Mutating a minibinder against a bacterial DUF1016 protein

The most distinctive residue at this site is a phenylalanine on a target loop, surrounded by side chains from two helices of the starting binder. The target is a bacterial DUF1016 domain-containing protein, and the minibinder has 72 residues. All structures and binding effects described here are computed, not measured in a laboratory.

Target sequence: MELAKNENNFYAEIGDLLKQARNSAYKAVNTLLVQTYWQIGKRIVEQEMQGKSKANYGDYLITNLSRHLTDTFGKGFSEANLWNMRQFYQTFPEFEQFSTHCVENLSWTNL

Starting binder sequence: MSEKEELYQINAAKLRKRYRKEGYSEEEIEKKMRRARVAYDGVILAVNREELKPFANEPFLDEIFPMNKRAQ

That phenylalanine is the target's F92, which forms an aromatic patch with F88, F95 and F98. Binder helix 1 lies against this patch, while helix 2 runs from it across the target's Y37, L33 and N30. Helix 3 and the binder's tail sit near the target's R22 and A25. Each trial mutates the baseline, meaning the best design so far.

Trial 1 makes R18Q and A56I, and the modelled interface deteriorates. Binder R18, in helix 1, only grazes the target's P93, and A56, in helix 2, sits lightly against the target's Y26, V29, N30 and L33. Isoleucine may crowd that spot, but the variant has no reliable pose to check. Both mutations are dropped.

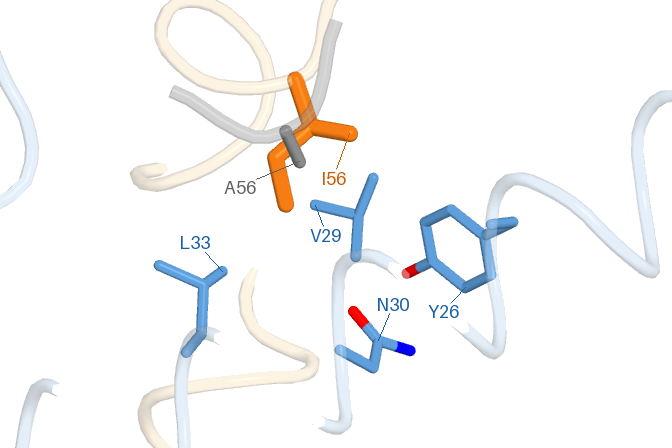
A56I near the target's Y26, V29, N30 and L33, with the old side chain in gray, the new one in orange and target residues in blue. In every panel, a dashed line is a polar contact in that particular model; the text counts only contacts that most of the models share.

Trial 2 combines A36F, A46P, L52A and A56D, all in helix 2, and is predicted to destabilize the complex severely. In the baseline, A36 rests on the target's F92 and L52 on its Y37 and G76. The variant cannot be placed with confidence. Added bulk, a helix-breaking proline and a new charge are all suspects, and the baseline stays.

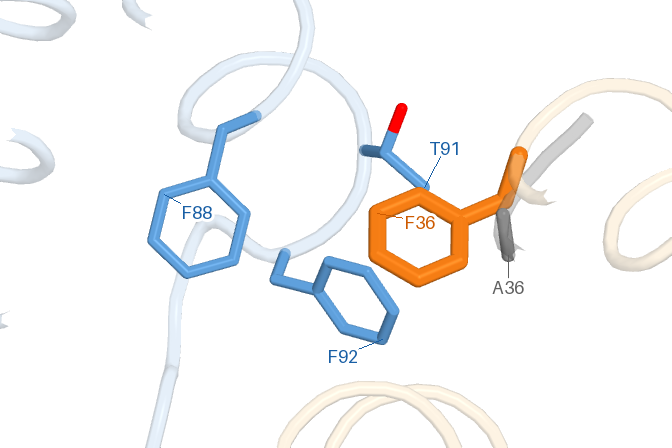
A36F, laid onto the earlier pose, beside the target's F88, T91 and F92.

Trial 3, E51S with L52A, is predicted to strengthen binding greatly. The binder shifts: position 51 leaves the target's K75 and, as serine, lies against its Y26 and N30, hydrogen bonding to N30. Position 52 gives up the target's Y37 and G76 and just brushes Y26. Binder K4 also bonds to N30, and V43 gains the target's N84 and M85. Two smaller side chains probably let helix 2 settle differently, though their shares cannot be separated. This becomes the baseline.

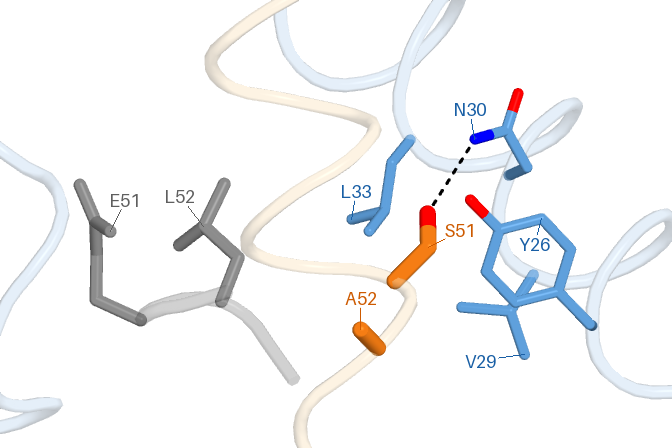
E51S and L52A by the target's Y26, V29, N30 and L33, with the old binder laid onto the new pose.

With Y40F and V47M, trial 4 is expected to be a weaker binder. Both sit in helix 2. Losing its hydroxyl, residue 40 trades the target's F88 for F92 while keeping F95. Methionine at 47 touches the same target residues as valine: N30, L33, V34 and Y37. The pose moves and binder K4 loses its bond to N30, so perhaps the longer side chain props the helix up. Neither is kept.

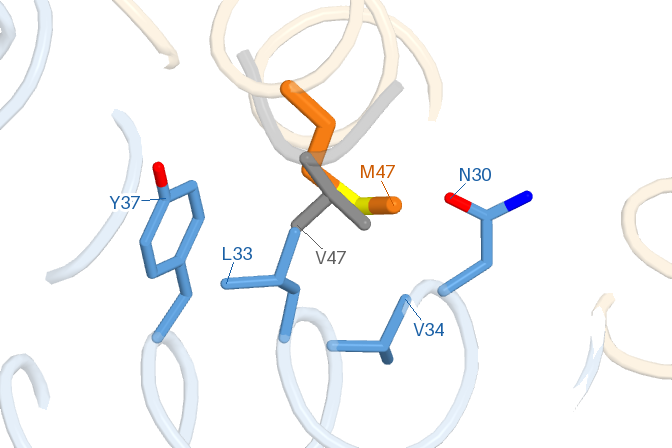
V47M among the target's N30, L33, V34 and Y37.

In trial 5, N11A and I64F are predicted to be strongly deleterious. Binder N11, in helix 1, lies on the target's F92 and F95 and hydrogen bonds to the backbone of E96, which an alanine side chain cannot do. I64, in helix 3, hardly reaches the target's L18. No dependable pose emerges to separate the two effects, and the pair is discarded.

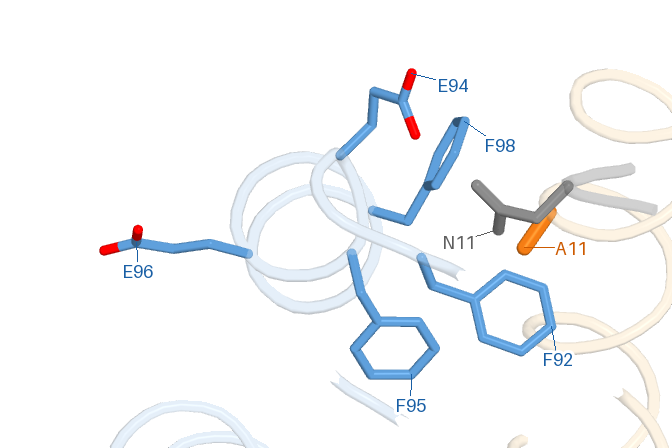
N11A beside the target's F92, F95 and E96.

Trial 6 makes L61Q alone, and the modelled interface improves. The helix 3 leucine only skims the target's R22, and glutamine has no lasting contact. Binder N11 and K14 even lose their polar links to the target's E96, so the contacts do not explain the gain. A polar residue may simply suit a largely exposed position. Q61 joins the baseline.

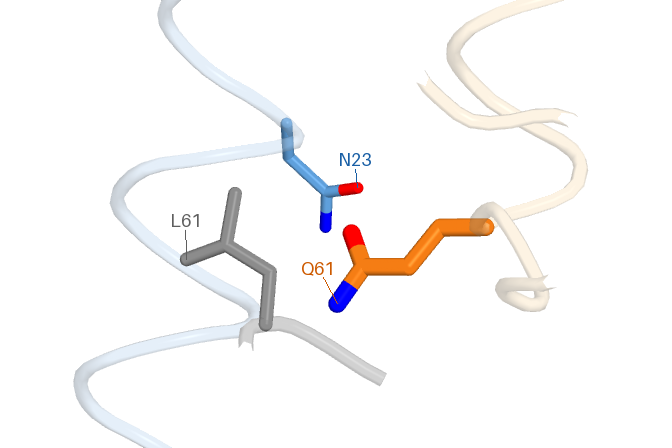
L61Q near the target's N23, with the old binder laid onto the new pose.

Trial 7 pairs A46P with K53R and is predicted to weaken binding sharply. In helix 2, A46 sits on the target's Y37, and K53 hydrogen bonds to the backbone of its F73 and K75. The variant has no trustworthy pose. Arginine keeps the charge, so proline is the likelier cause on chemical grounds. The baseline is unchanged.

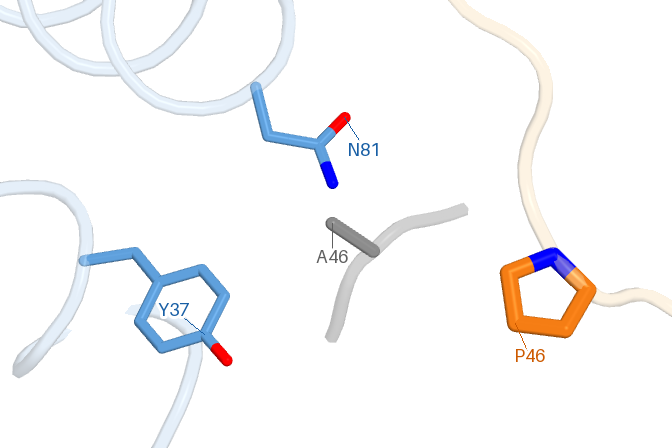
A46P, laid onto the earlier pose, by the target's Y37 and N81.

Trial 8 brings E3R, A39S, F60Y and F65Y, which together are predicted to be neutral. Serine at 39, in helix 2, touches the target's Q87 just as alanine does. Positions 3 and 60 lose faint contacts, and loop position 65 lets go of the target's Y26. These contacts seem to matter little, and the mutations are not adopted.

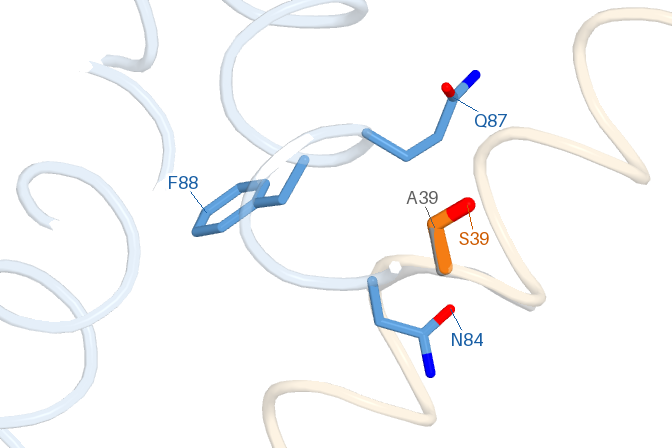
A39S next to the target's N84, Q87 and F88.

Trial 9, E50Q plus the reversion Q61L, is expected to be a much weaker binder. In helix 2, E50 lies against the target's L33 and F77, whereas the uncharged glutamine keeps only L33. Binder K4 and N48 lose their hydrogen bonds to the target's N30. Position 61 makes no steady contact either way, but undoing trial 6 probably contributes. Both are set aside.

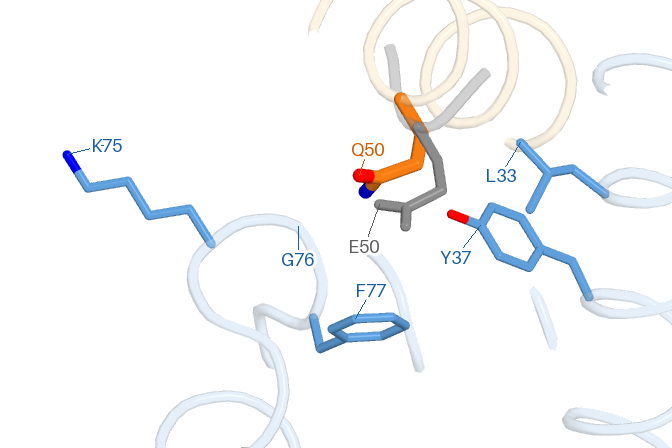
E50Q near the target's L33, Y37, K75 and F77.

Trial 10 makes A46P by itself, and the modelled interface deteriorates badly. Alanine's contact with the target's Y37 gives way to an uncertain pose. Proline lacks the backbone NH that a helix needs and probably distorts helix 2 where it crosses the target. This mutation is enough to account for trial 7, and A46 stays.

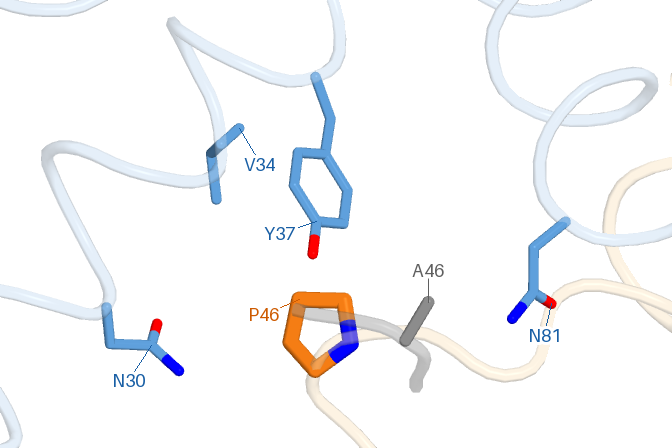
A46P, laid onto the earlier pose, facing the target's N30, V34, Y37 and N81.

N11H and A39L, in trial 11, are predicted to destabilize the complex. Both larger residues touch more of the target: histidine adds F98 to F92 and F95, and leucine adds N84, F88 and T91 to Q87. However, binder A36 comes off the target's F92, and V43 off its Y37 and M85. The extra bulk may hold neighbouring residues away, and neither mutation is retained.

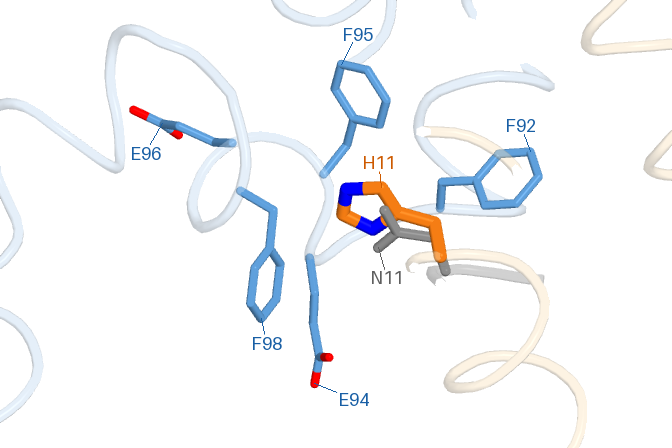
N11H among the target's F92, F95 and F98.

Trial 12 is K53H alone, predicted to be highly deleterious. Lysine reaches the backbone of the target's F73 and K75, while histidine makes no stable contact. The pose shifts, costing binder K4 its bond to the target's N30 and V43 its contacts with N84 and M85. A shorter, mostly neutral side chain seems a poor match for this loop, so lysine remains.

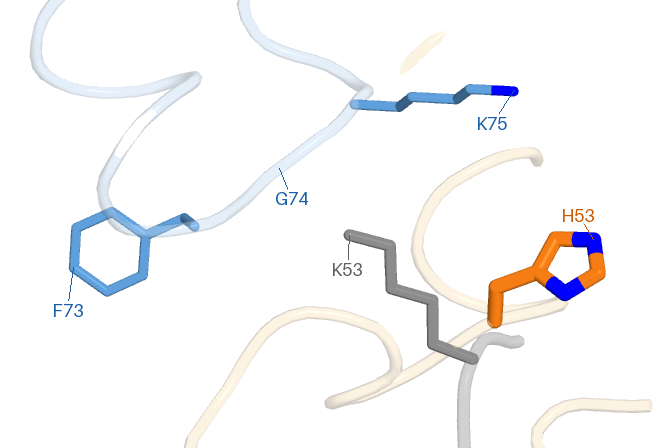
K53H by the target's F73, G74 and K75.

In trial 13, S51F and I64L are predicted to weaken binding considerably. Serine hydrogen bonds to both the side chain and the backbone of the target's N30. Phenylalanine cannot, and lies on the target's Y26, V29 and L33 in a shifted pose. Position 64 stays out of steady contact, which makes S51F the more plausible cause. The baseline holds.

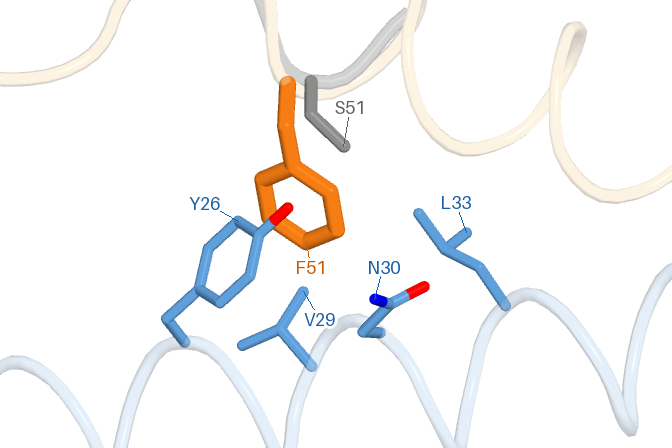
S51F by the target's Y26, V29, N30 and L33, with the old binder laid onto the new pose.

Trial 14 makes only N11I, and is expected to be a far weaker binder. Isoleucine keeps the target's F92 and F95 and adds F98, a seemingly natural match for an aromatic patch. Yet the binder moves, and its K4, N48 and S51 all lose interactions with the target's N30. The branched side chain may gain local packing at the expense of the overall fit. N11 is kept.

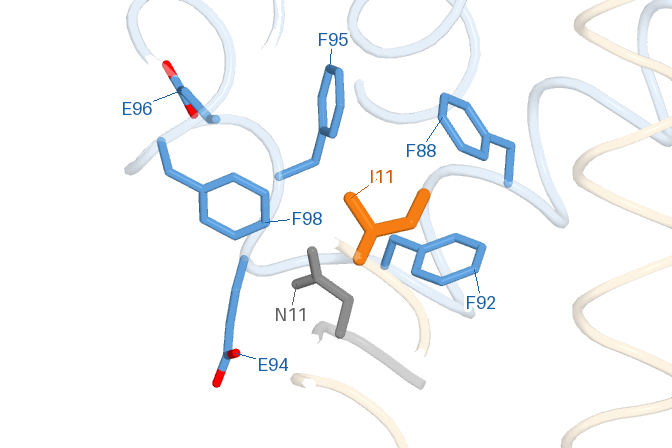
N11I against the target's F88, F92, F95 and F98.

Trial 15 adds V47A to the reversions S51E, A52L and Q61L, and the modelled interface deteriorates heavily. Alanine at 47 keeps only the target's Y37, losing N30, L33 and V34. Glutamate at 51 touches the target's V29 and has no bonds to N30, while the leucines at 52 and 61 reach its Y26 and R22. With both earlier gains undone, the cost of V47A itself is unknown. None is carried forward.

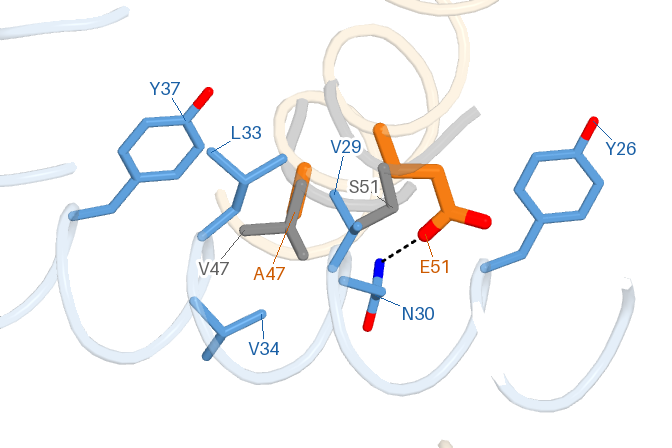
S51E and V47A along the target's Y26, N30, L33, V34 and Y37.

Trial 16 combines E3G, L7Q, Y19F and Y40L, and is predicted to destabilize the complex greatly. In the baseline, L7 touches the target's Q97 and Y40 its F88, while E3 and Y19 are peripheral. No convincing pose is found. Glycine could loosen helix 1, and L7Q and Y40L remove nonpolar surface near the aromatic patch. All are dropped.

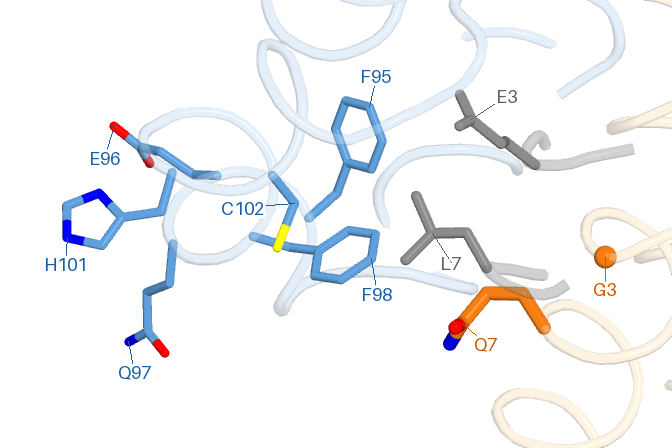
L7Q and E3G near the target's F95, Q97, F98 and H101.

Trial 17, with L7E, N11H, K53H and F55Y, is predicted to be very deleterious. Histidine at 11 stays on the target's F92 and F95 and gains a hydrogen bond to E94. However, position 7 leaves the target's Q97, 53 leaves F73 and K75, and 55 leaves R22 and Y26. K53H does comparable harm alone, so the others cannot be judged. The baseline stands.

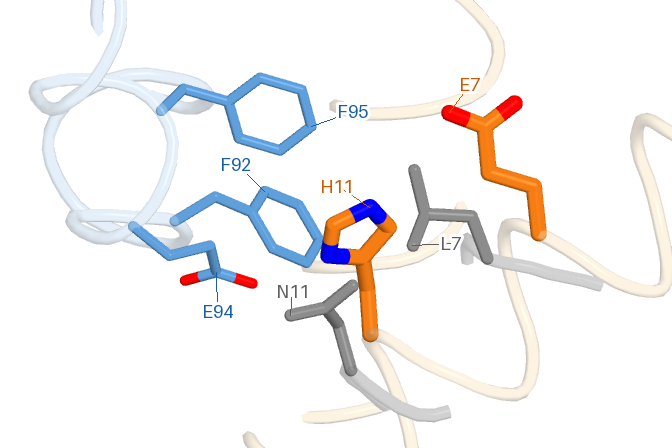
N11H and L7E by the target's F92, E94 and F95, with the old binder laid onto the new pose.

Trial 18 makes A36T, which is predicted to weaken binding markedly. Threonine keeps alanine's contact with the target's F92 and adds T91, so the contacts alone give no reason. Its branched, polar side chain may fit poorly against the ring, and it favors a helix less than alanine does. A36 remains.

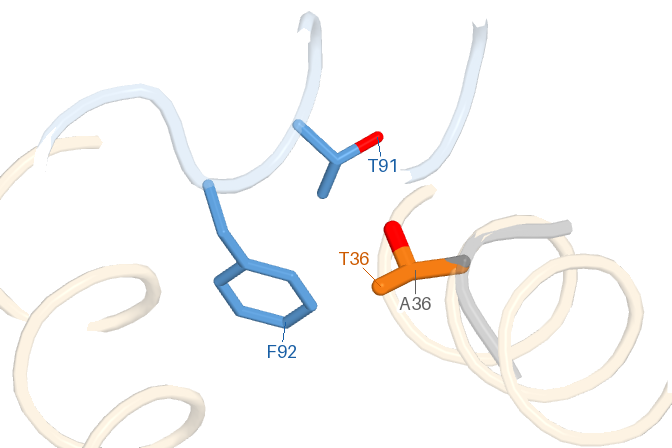
A36T against the target's T91 and F92.

Trial 19 brings R18S, G42A, K53R and P54I, and the modelled interface improves. Alanine at 42 settles on the target's N84, which glycine hardly touches. Arginine at 53 lies against the target's K75 without lysine's backbone bonds, isoleucine at 54 brushes its V29 and L33, and serine at 18 makes no lasting contact. Binder N11 regains its bond to the target's E96 backbone. Replacing a glycine and a proline may steady helix 2, though no mutation is isolated. All four enter the baseline.

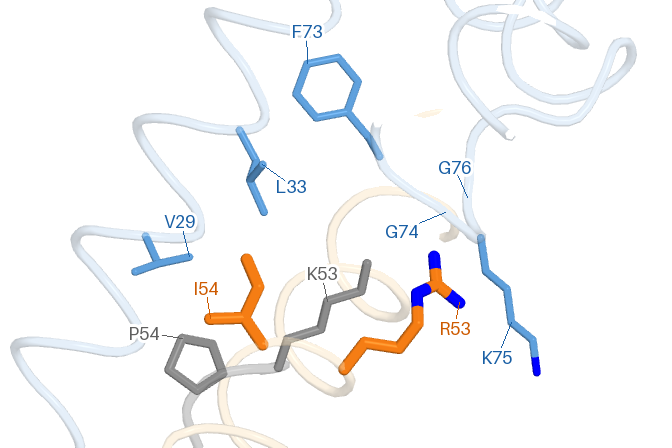
K53R and P54I near the target's V29, L33, F73 and K75.

That design is the best overall. It carries R18S, G42A, E51S, L52A, K53R, P54I and L61Q, has a confidently modelled interface, and is expected to be a much stronger binder than the start.

Final binder sequence: MSEKEELYQINAAKLRKSYRKEGYSEEEIEKKMRRARVAYDAVILAVNRESARIFANEPFQDEIFPMNKRAQ

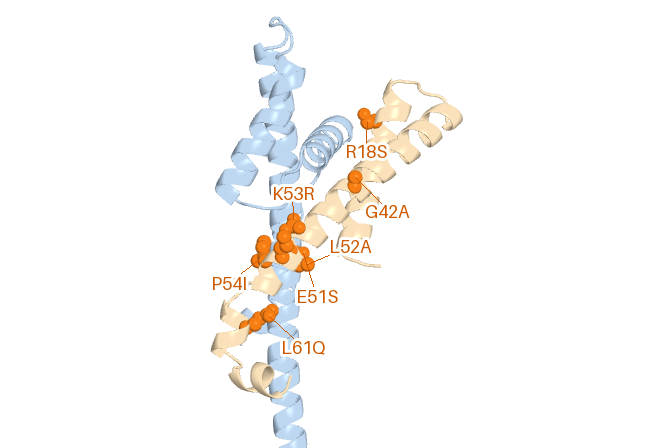
The final complex, with the target in pale blue, the binder in pale orange and the side chains that differ from the start as orange spheres.

The predictions favor a binder that fits two areas of this target at once. Around the target's F88, F92, F95 and F98, the best design uses nonpolar and aromatic side chains at binder positions 7, 8, 15 and 40, a small alanine at 36, and asparagine at 11, which can also bond to the target's E96 backbone. Binder K14 adds a salt bridge to E96. Along the target's Y26, N30, L33 and Y37, it uses compact nonpolar residues at 43, 46 and 47, glutamate at 50, and a hydrogen-bonding serine at 51 followed by alanine. The predictions also favor a long basic residue at 53, by the target's K75, and glutamine over leucine at 61.

They disfavor proline at 46, threonine at 36, isoleucine at 11 and histidine at 53, each tested alone, and probably bulk at 51. A side chain that touches more of this target is not enough, since such mutations repeatedly come with lost contacts elsewhere and weaker predicted binding.